# Antibody Fv variants against the bacterial addiction module toxin RelE

Target sequence: MRVIKFYRTKTGNCPVEDFLQSLPDKQSKKVAWTLRVVRDLEQVPAQYLKKLKSTDDIWEVRATLGNNTFRLLGFFDGPKLIVLTSGFAKKTNKVPKQEIETAEERKHDYYRRKEQ

Starting Fv, numbered sequentially along each chain: VH: EVQLVESGGGLVQPGGSLRLSCAASGFTFSNFAMNWVRQAPGKGLEWVGEILTKFFSYTTHYAESVKGRFTISRDDSKNSLYLQMNSLKTEDTAVYYCARDGQEPDPGGSESERDAPWGQGTTVTVSS VL: DIVMTQTPLSLSVTPGQPASISCKSSQSIAYSDDDAALNWVLQKPGQSPQRLIYEVSNRDSGVPDRFSGSGSGTDFTLKISRVEAEDVGVYYCMQDEDRITFGQGTKLEIK

The predicted pose of the binder on its target:
């Protein structure tokens, strides 16, 4: 069992919540289902959770509904805590460099504030 | 044997208030989004609103016709869904159903999670 | 709101004959070429509604195989290959892509 946490900015904004609220109901519910799979399966199939090569240990959660692909980026804080930093919808297989950079910046911000 | 049982319907005057309940059993209530749907006499089905799960901070959405007057809530510890109806109008006269979303089964879950069951309905009459 | 428009609003069918009900959405509810947030719901006389078909063409458990759904984009169809007396009721198409909406209903009667 894992714990899923959403990154919040210093002002309390939550990019993942904003992303989910931007989606039609059916699509956001599919993302929620995928997050429950990641939370509950001891071994998560790579189609749902994958480490991104050439990154500062950024991971991707991928949810699919028909031709729509929803991607959430995050990182592990220890073996069982996943912190999600951002979400977006793209059909391409490759995560845009800009999205990776945003996730890495938020990861660094998270650890900087945690050390307090 | 999933069951949804509505209660709390009755006769109320325009401008009055009424609270409906829906008791759920036979499934893990806290995992499912829930809906209220109504049907005026001799008319079709009309969605009233939804309440999402704790994952979504219990976010609610409402049909425009009831927004600001109706409030949906849930108590996961009691397996119960509620509809608080205020400022009732004669056009709110209907049978009110609670309905569960169907969803892809969770890991280790049942195929019955895909079902989208409805309750039996409770009648609300708003009349002078 | 996504508006769902059914035709016809009423059908009178001899037992054993086919029936067909059309549903159009005011905007796309499709996930792919063959799949969409389109459901069919039946309300038999004196009963609560029950879903028959979800995601265009998937029959719910216990629904006879004489019921079939099809469609794409904004245009969807429910077909009953041979109508039986137990099929009497009102059929609604329903979208659950965003903020559930229903068609007006199609009343199926036996003549």
């Amino acid at each position: 069992m894992r714990v899923i946490k959403f990154y919040r900015t210093k002002t309390g904004n939550c990019p993942v919540e904003d992303f989910l609220q931007s989606l039609p109901d059916k699509q956001s519910k599919k993302v929620a289902w995928t997050l429950r799979v990641v939370r509950d399966l001891e071994q998560v199939p790579a189609q749902y959770l994958k480490k991104l090569k050439s990154t500062d240990d950024i991971w991707e959660v991928r949810a699919t509904l028909g031709n729509n692909t929803f991607r959430l980026l995050g990182f592990f804080d220890g073996p069982k805590l996943i912190v999600l930093t951002s979400g977006f919808a793209k059909k391409t297989n490759k995560v845009p460099k800009q999205e990776i950079e945003t996730a890495e910046e938020r990861k660094h911000d998270y650890y900087r504030r945690k050390e307090q | 044997e999933v069951q949804l049982v509505e209660s709390g319907g009755g006769l109320v005057q325009p401008g009055g208030s009424l609270r409906l309940s829906c008791a759920a059993s036979g499934f893990t209530f806290s995992n499912f989004a829930m809906n209220w749907v109504r049907q005026a006499p001799g008319k079709g089905l009309e969605w009233v609103g939804e309440i999402l799960t704790k994952f979504f901070s219990y976010t609610t959405h409402y049909a425009e016709s009831v927004k600001g007057r109706f409030t949906i809530s849930r108590d996961d510890s009691k397996n119960s869904l509620y509809l608080q109806m205020n400022s009732l109008k004669t056009e709110d006269t209907a049978v009110y159903y609670c309905a569960r979303d169907g969803q892809e089964p969770d890991p280790g879950g049942s195929e019955s999670e895909r079902d989208a069951p409805w309750g039996q309905g409770t009648t609300v009459t708003v009349s002078s | 709101d996504i508006v769902m428009t059914q035709t016809p609003l009423s059908l009178s069918v001899t037992p054993g004959q086919p029936a067909s009900i059309s549903c159009k959405s005011s905007q796309s509810i499709a996930y792919s070429d063959d799949d969409a947030a389109l459901n069919w719901v039946l309300q038999k006389p004196g009963q609560s509604p029950q879903r028959l078909i979800y995601e265009v063409s998937n029959r719910d458990s216990g629904v006879p195989d004489r019921f079939s759904g099809s469609g794409s984009g904004t245009d969807f169809t429910l077909k009953i290959s041979r109508v039986e007396a137990e099929d009497v009721g009102v059929y609604y198409c329903m979208q659950d892509e965003d903020r559930i909406t229903f068609g007006q209903g199609t009343k199926l009667e036996i003549k």

All structures and effects on binding described here were computational predictions, and none was measured.

## Heavy-chain CDR-H2 and CDR-H3

In the heavy-chain L52R design, predicted binding was stronger than in the starting Fv. Leu52 had only grazed target Lys29, whereas Arg52 packed against target Asp25, formed a salt bridge with it and hydrogen-bonded to target Ser28. These polar contacts probably outweighed the cost of a positive charge near Lys29. This design became the parent for subsequent mutations.

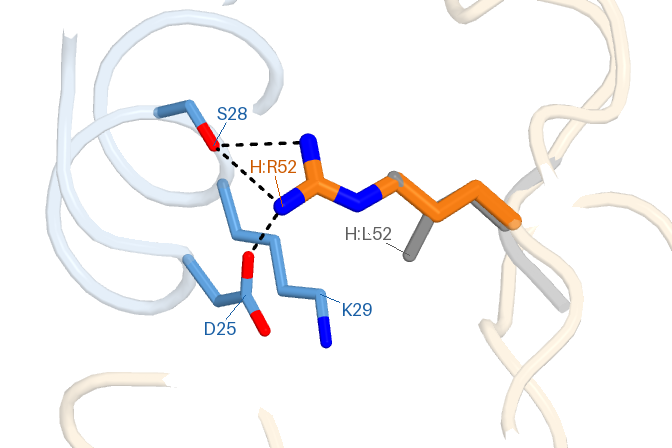
Heavy-chain L52R with target Asp25, Ser28 and Lys29, showing the old side chain in gray, the new one in orange and target residues in blue. Dashes in these pictures mark polar contacts in a single prediction; some don't hold up in repeat predictions, and the text doesn't count them.

With heavy-chain P105L, the modelled Fv appeared to bind less tightly than the parent. Both residues made a backbone hydrogen bond to target Trp33. Elsewhere, heavy-chain Glu104 gained packing against target Lys30, and light-chain Glu97 lost its hydrogen bond to target Gln27. The contacts gave no clear explanation, though proline's rigidity may have helped shape CDR-H3.

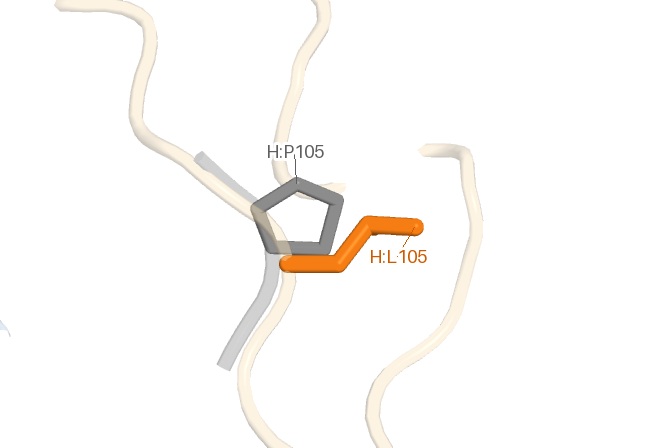
Heavy-chain P105L, with no target residue near enough to show.

With heavy-chain R52T in place, the design was predicted to fall far short of the parent. It could not be placed reliably on the target, so its contacts were unknown. Short, neutral threonine presumably could not replace arginine's bonds to target Asp25 and Ser28, although leucine had also lacked them and still given a defined complex.

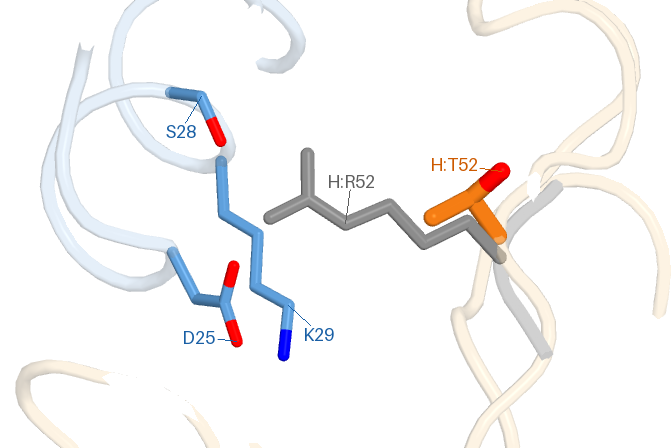
Heavy-chain R52T with target Asp25, Ser28 and Lys29.

The computed effect of heavy-chain F56K was a large reduction in binding. Phe56 had rested against target Leu20, Ser28 and Ala32, while the lysine design had no dependable binding geometry. This largely nonpolar helical patch probably offered little to compensate for burying a charge.

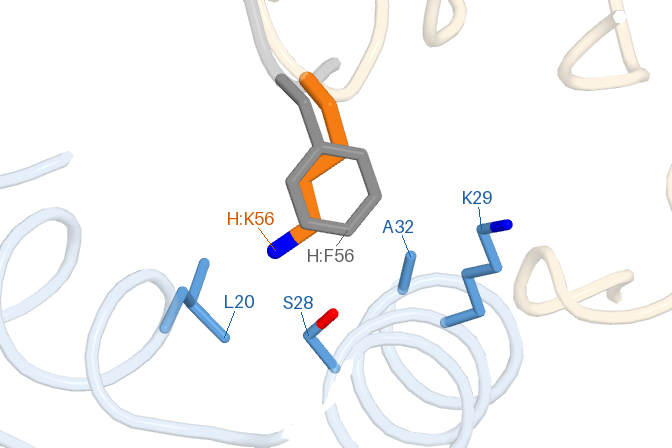
Heavy-chain F56K, overlaid on the parent's pose, with target Leu20, Ser28, Lys29 and Ala32.

In the heavy-chain F55D design, modelled binding was weaker than in the parent. Phe55 had packed against target Phe6, Ala32 and Leu35, and Asp55 instead formed salt bridges with target Arg36 and Arg39. The new charge pairs apparently did not repay the lost hydrophobic packing, and the parent still carried L52R alone.

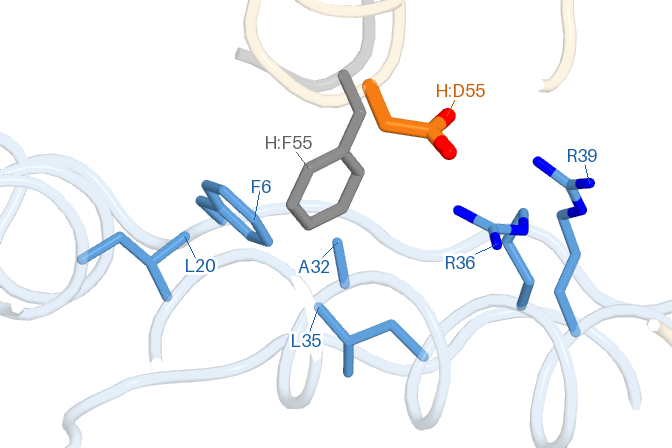
Heavy-chain F55D with target Phe6, Leu20, Ala32, Leu35, Arg36 and Arg39.

## Light-chain CDR-L1

With light-chain S32T, the Fv was predicted to bind less tightly. Ser32 had lightly brushed target Gly66 and Asn67. Thr32 packed against Gly66, and neighboring light-chain Tyr31 gained a backbone hydrogen bond to Asn67. These added contacts did not account for the decline.

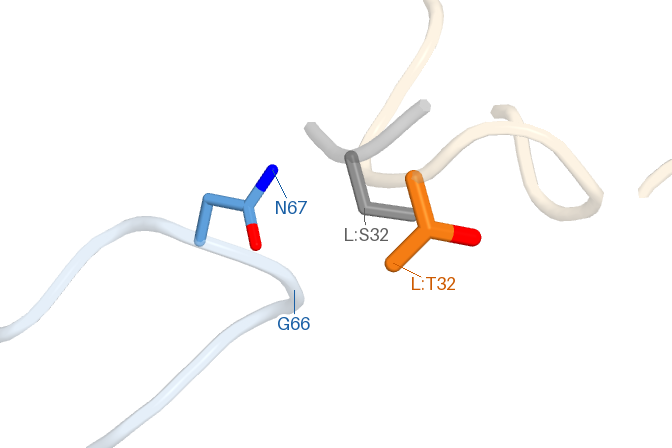
Light-chain S32T with target Gly66 and Asn67.

With light-chain D33L in place, the design matched the parent in predicted binding. Neither aspartate nor leucine made a lasting contact with the target, which probably explained why removing the charge mattered so little. The mutation was not kept.

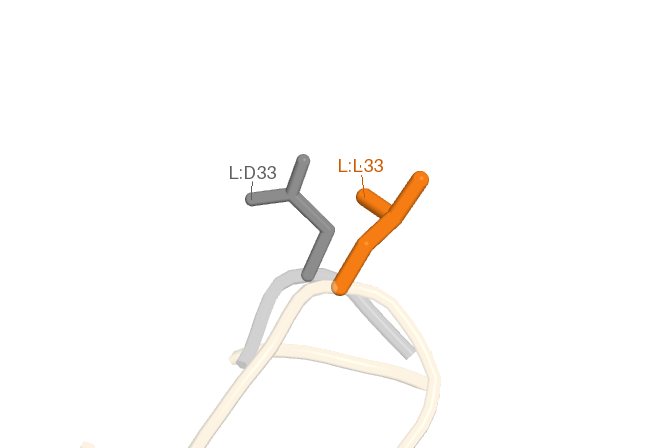
Light-chain D33L, with no target residue close enough to draw.

Light-chain Y31V reduced computed binding relative to the parent. Tyr31 had packed against target Leu65 and shared a backbone-to-backbone hydrogen bond with target Asn67. Val31 touched target Lys26 and Leu65 but lacked that bond. Elsewhere in the light chain, Ala37 replaced Asp96 in packing against Lys26, and Glu97 lost its hydrogen bond to target Gln27. The smaller, branched side chain may have seated the loop less well.

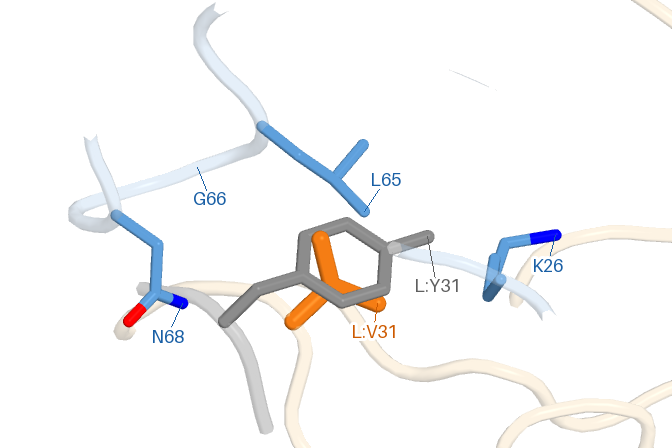
Light-chain Y31V with target Lys26, Leu65, Gly66 and Asn68.

## CDR-H3 and the light-chain loops

In the heavy-chain D106E design, predicted binding was about as strong as in the parent. Glu106 kept aspartate's salt bridge to target Arg36, but no longer packed against it and lay near the like-charged target Asp40. Heavy-chain Pro107 also lost contact with target Val37. Preserving the charge pair may have been enough, and Asp106 stayed in the parent.

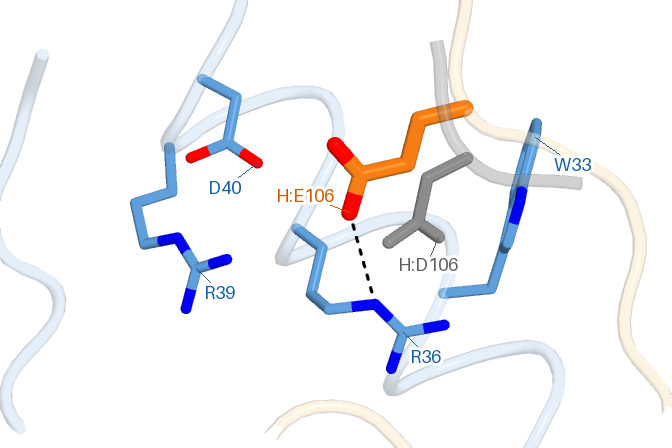
Heavy-chain D106E with target Trp33, Arg36, Arg39 and Asp40.

With light-chain E97W, the modelled Fv appeared to bind far more tightly. Glu97 had packed against target Pro24, hydrogen-bonded to target Gln27 and made backbone-to-backbone bonds with target Asp25 and Lys26. Trp97 gave up the Gln27 hydrogen bond, kept the backbone bonds and spread across Pro24, Lys26 and Gln27. Heavy-chain Arg52 also gained packing against target Lys29, while light-chain Asp96 lost its packing against Lys26. The broad indole ring probably contributed more than the polar contact it replaced. The parent now carried heavy-chain L52R and light-chain E97W.

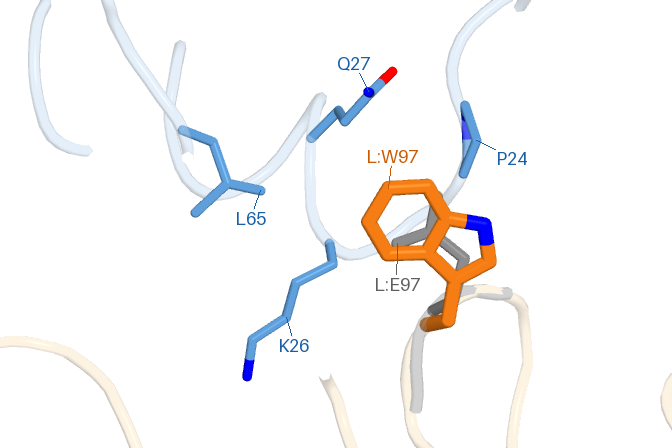
Light-chain E97W with target Pro24, Lys26, Gln27 and Leu65.

With light-chain S32R in place, the design was computed to perform about as well as this new parent. Arg32 lay against target Gly66, where serine had only skimmed target Gly66 and Asn67. Its charge found no partner, which may explain the lack of benefit, and Ser32 was retained.

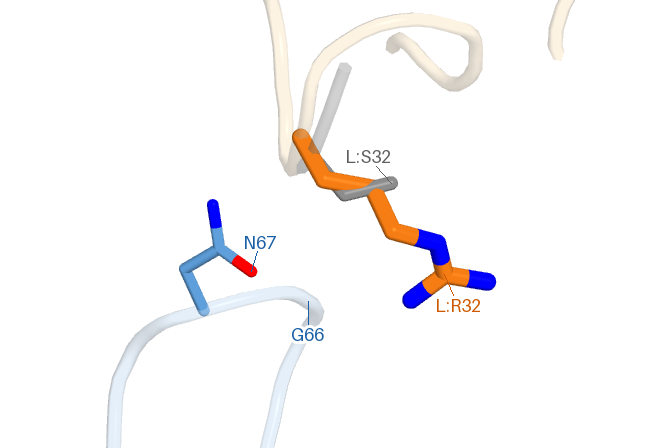
Light-chain S32R with target Gly66 and Asn67.

The predicted effect of heavy-chain E104D was roughly neutral. Like glutamate, Asp104 formed a salt bridge with target Lys30, packed against target Trp33 and made a backbone hydrogen bond to it. Either acid seemed long enough for this site, and the parent was unchanged.

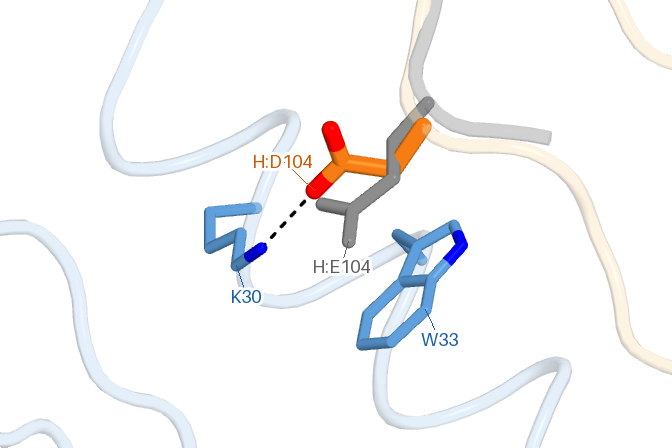
Heavy-chain E104D with target Lys30 and Trp33.

In the light-chain D96Y design, computed binding was far weaker than in the parent. Asp96 had formed a salt bridge with target Lys26, whereas Tyr96 made only glancing contact with target Trp33, and the Fv shifted on the target. In the heavy chain, Phe55 gained contact with target Leu20, but Arg52 lost its packing against target Asp25, and Glu104 lost its packing and backbone bond with Trp33. Lost charge and added bulk may both have contributed.

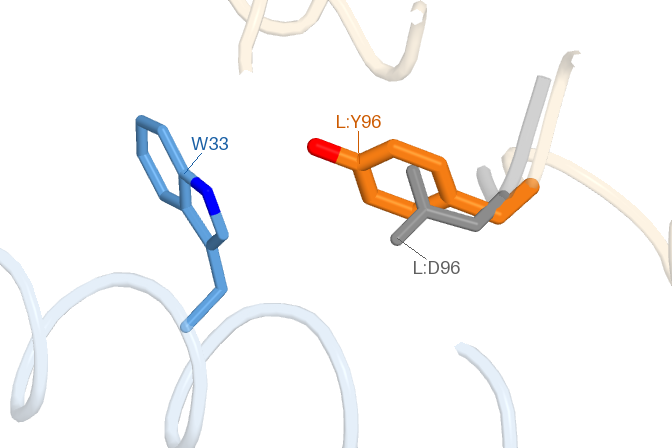
Light-chain D96Y with target Trp33, the parent overlaid on the new pose.

## CDR-H2 against the target helices

With heavy-chain F56L, the Fv was predicted to bind more tightly. In this parent, Phe56 had contacted target Ser28 and Ala32, and Leu56 reached target Leu20 and Lys29 as well. Heavy-chain Asn31 and Phe55 gained packing against target Arg36, and Phe55 also met target Ile4. Heavy-chain Arg52 stopped packing against target Asp25 and Lys29 but escaped the latter's like charge. Given the result with lysine, the site seemed to favor a nonpolar side chain, with leucine fitting better than a flat ring. The mutation was kept.

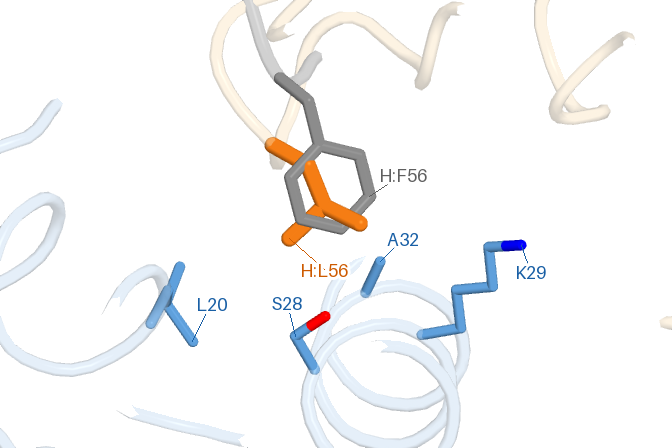
Heavy-chain F56L with target Leu20, Ser28, Lys29 and Ala32.

## The interface as a whole

The best design combined heavy-chain L52R/F56L with light-chain E97W, and its predicted binding was far better than that of the starting Fv.

Final sequence: VH: EVQLVESGGGLVQPGGSLRLSCAASGFTFSNFAMNWVRQAPGKGLEWVGEIRTKFLSYTTHYAESVKGRFTISRDDSKNSLYLQMNSLKTEDTAVYYCARDGQEPDPGGSESERDAPWGQGTTVTVSS VL: DIVMTQTPLSLSVTPGQPASISCKSSQSIAYSDDDAALNWVLQKPGQSPQRLIYEVSNRDSGVPDRFSGSGSGTDFTLKISRVEAEDVGVYYCMQDWDRITFGQGTKLEIK

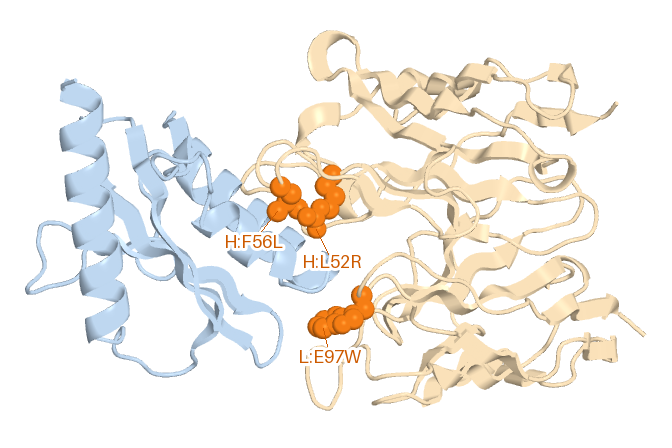
The final complex, with the target in pale blue, the Fv in pale orange and side chains that differ from the start as orange spheres.

Against RelE, the predictions favored hydrophobic packing flanked by complementary charges. In the heavy chain, that meant Phe55 and Leu56 on the surface around target Ala32, and Arg52 paired with target Asp25. Either acid served at heavy-chain positions 104 and 106, facing target Lys30 and Arg36. In the light chain, the preferred residues were a broad aromatic Trp97 across target Pro24, Lys26 and Gln27, a small acidic Asp96 opposite Lys26, and Tyr31 beside target Leu65 and Asn67.

The predictions disfavored charge in place of hydrophobic packing at heavy-chain 55 and 56, threonine at heavy-chain 52, and leucine in place of heavy-chain Pro105. In the light chain, Arg32 and Leu33 were tolerated without benefit, while the residues to avoid were valine at 31, threonine at 32 and, above all, a bulky, uncharged tyrosine at 96.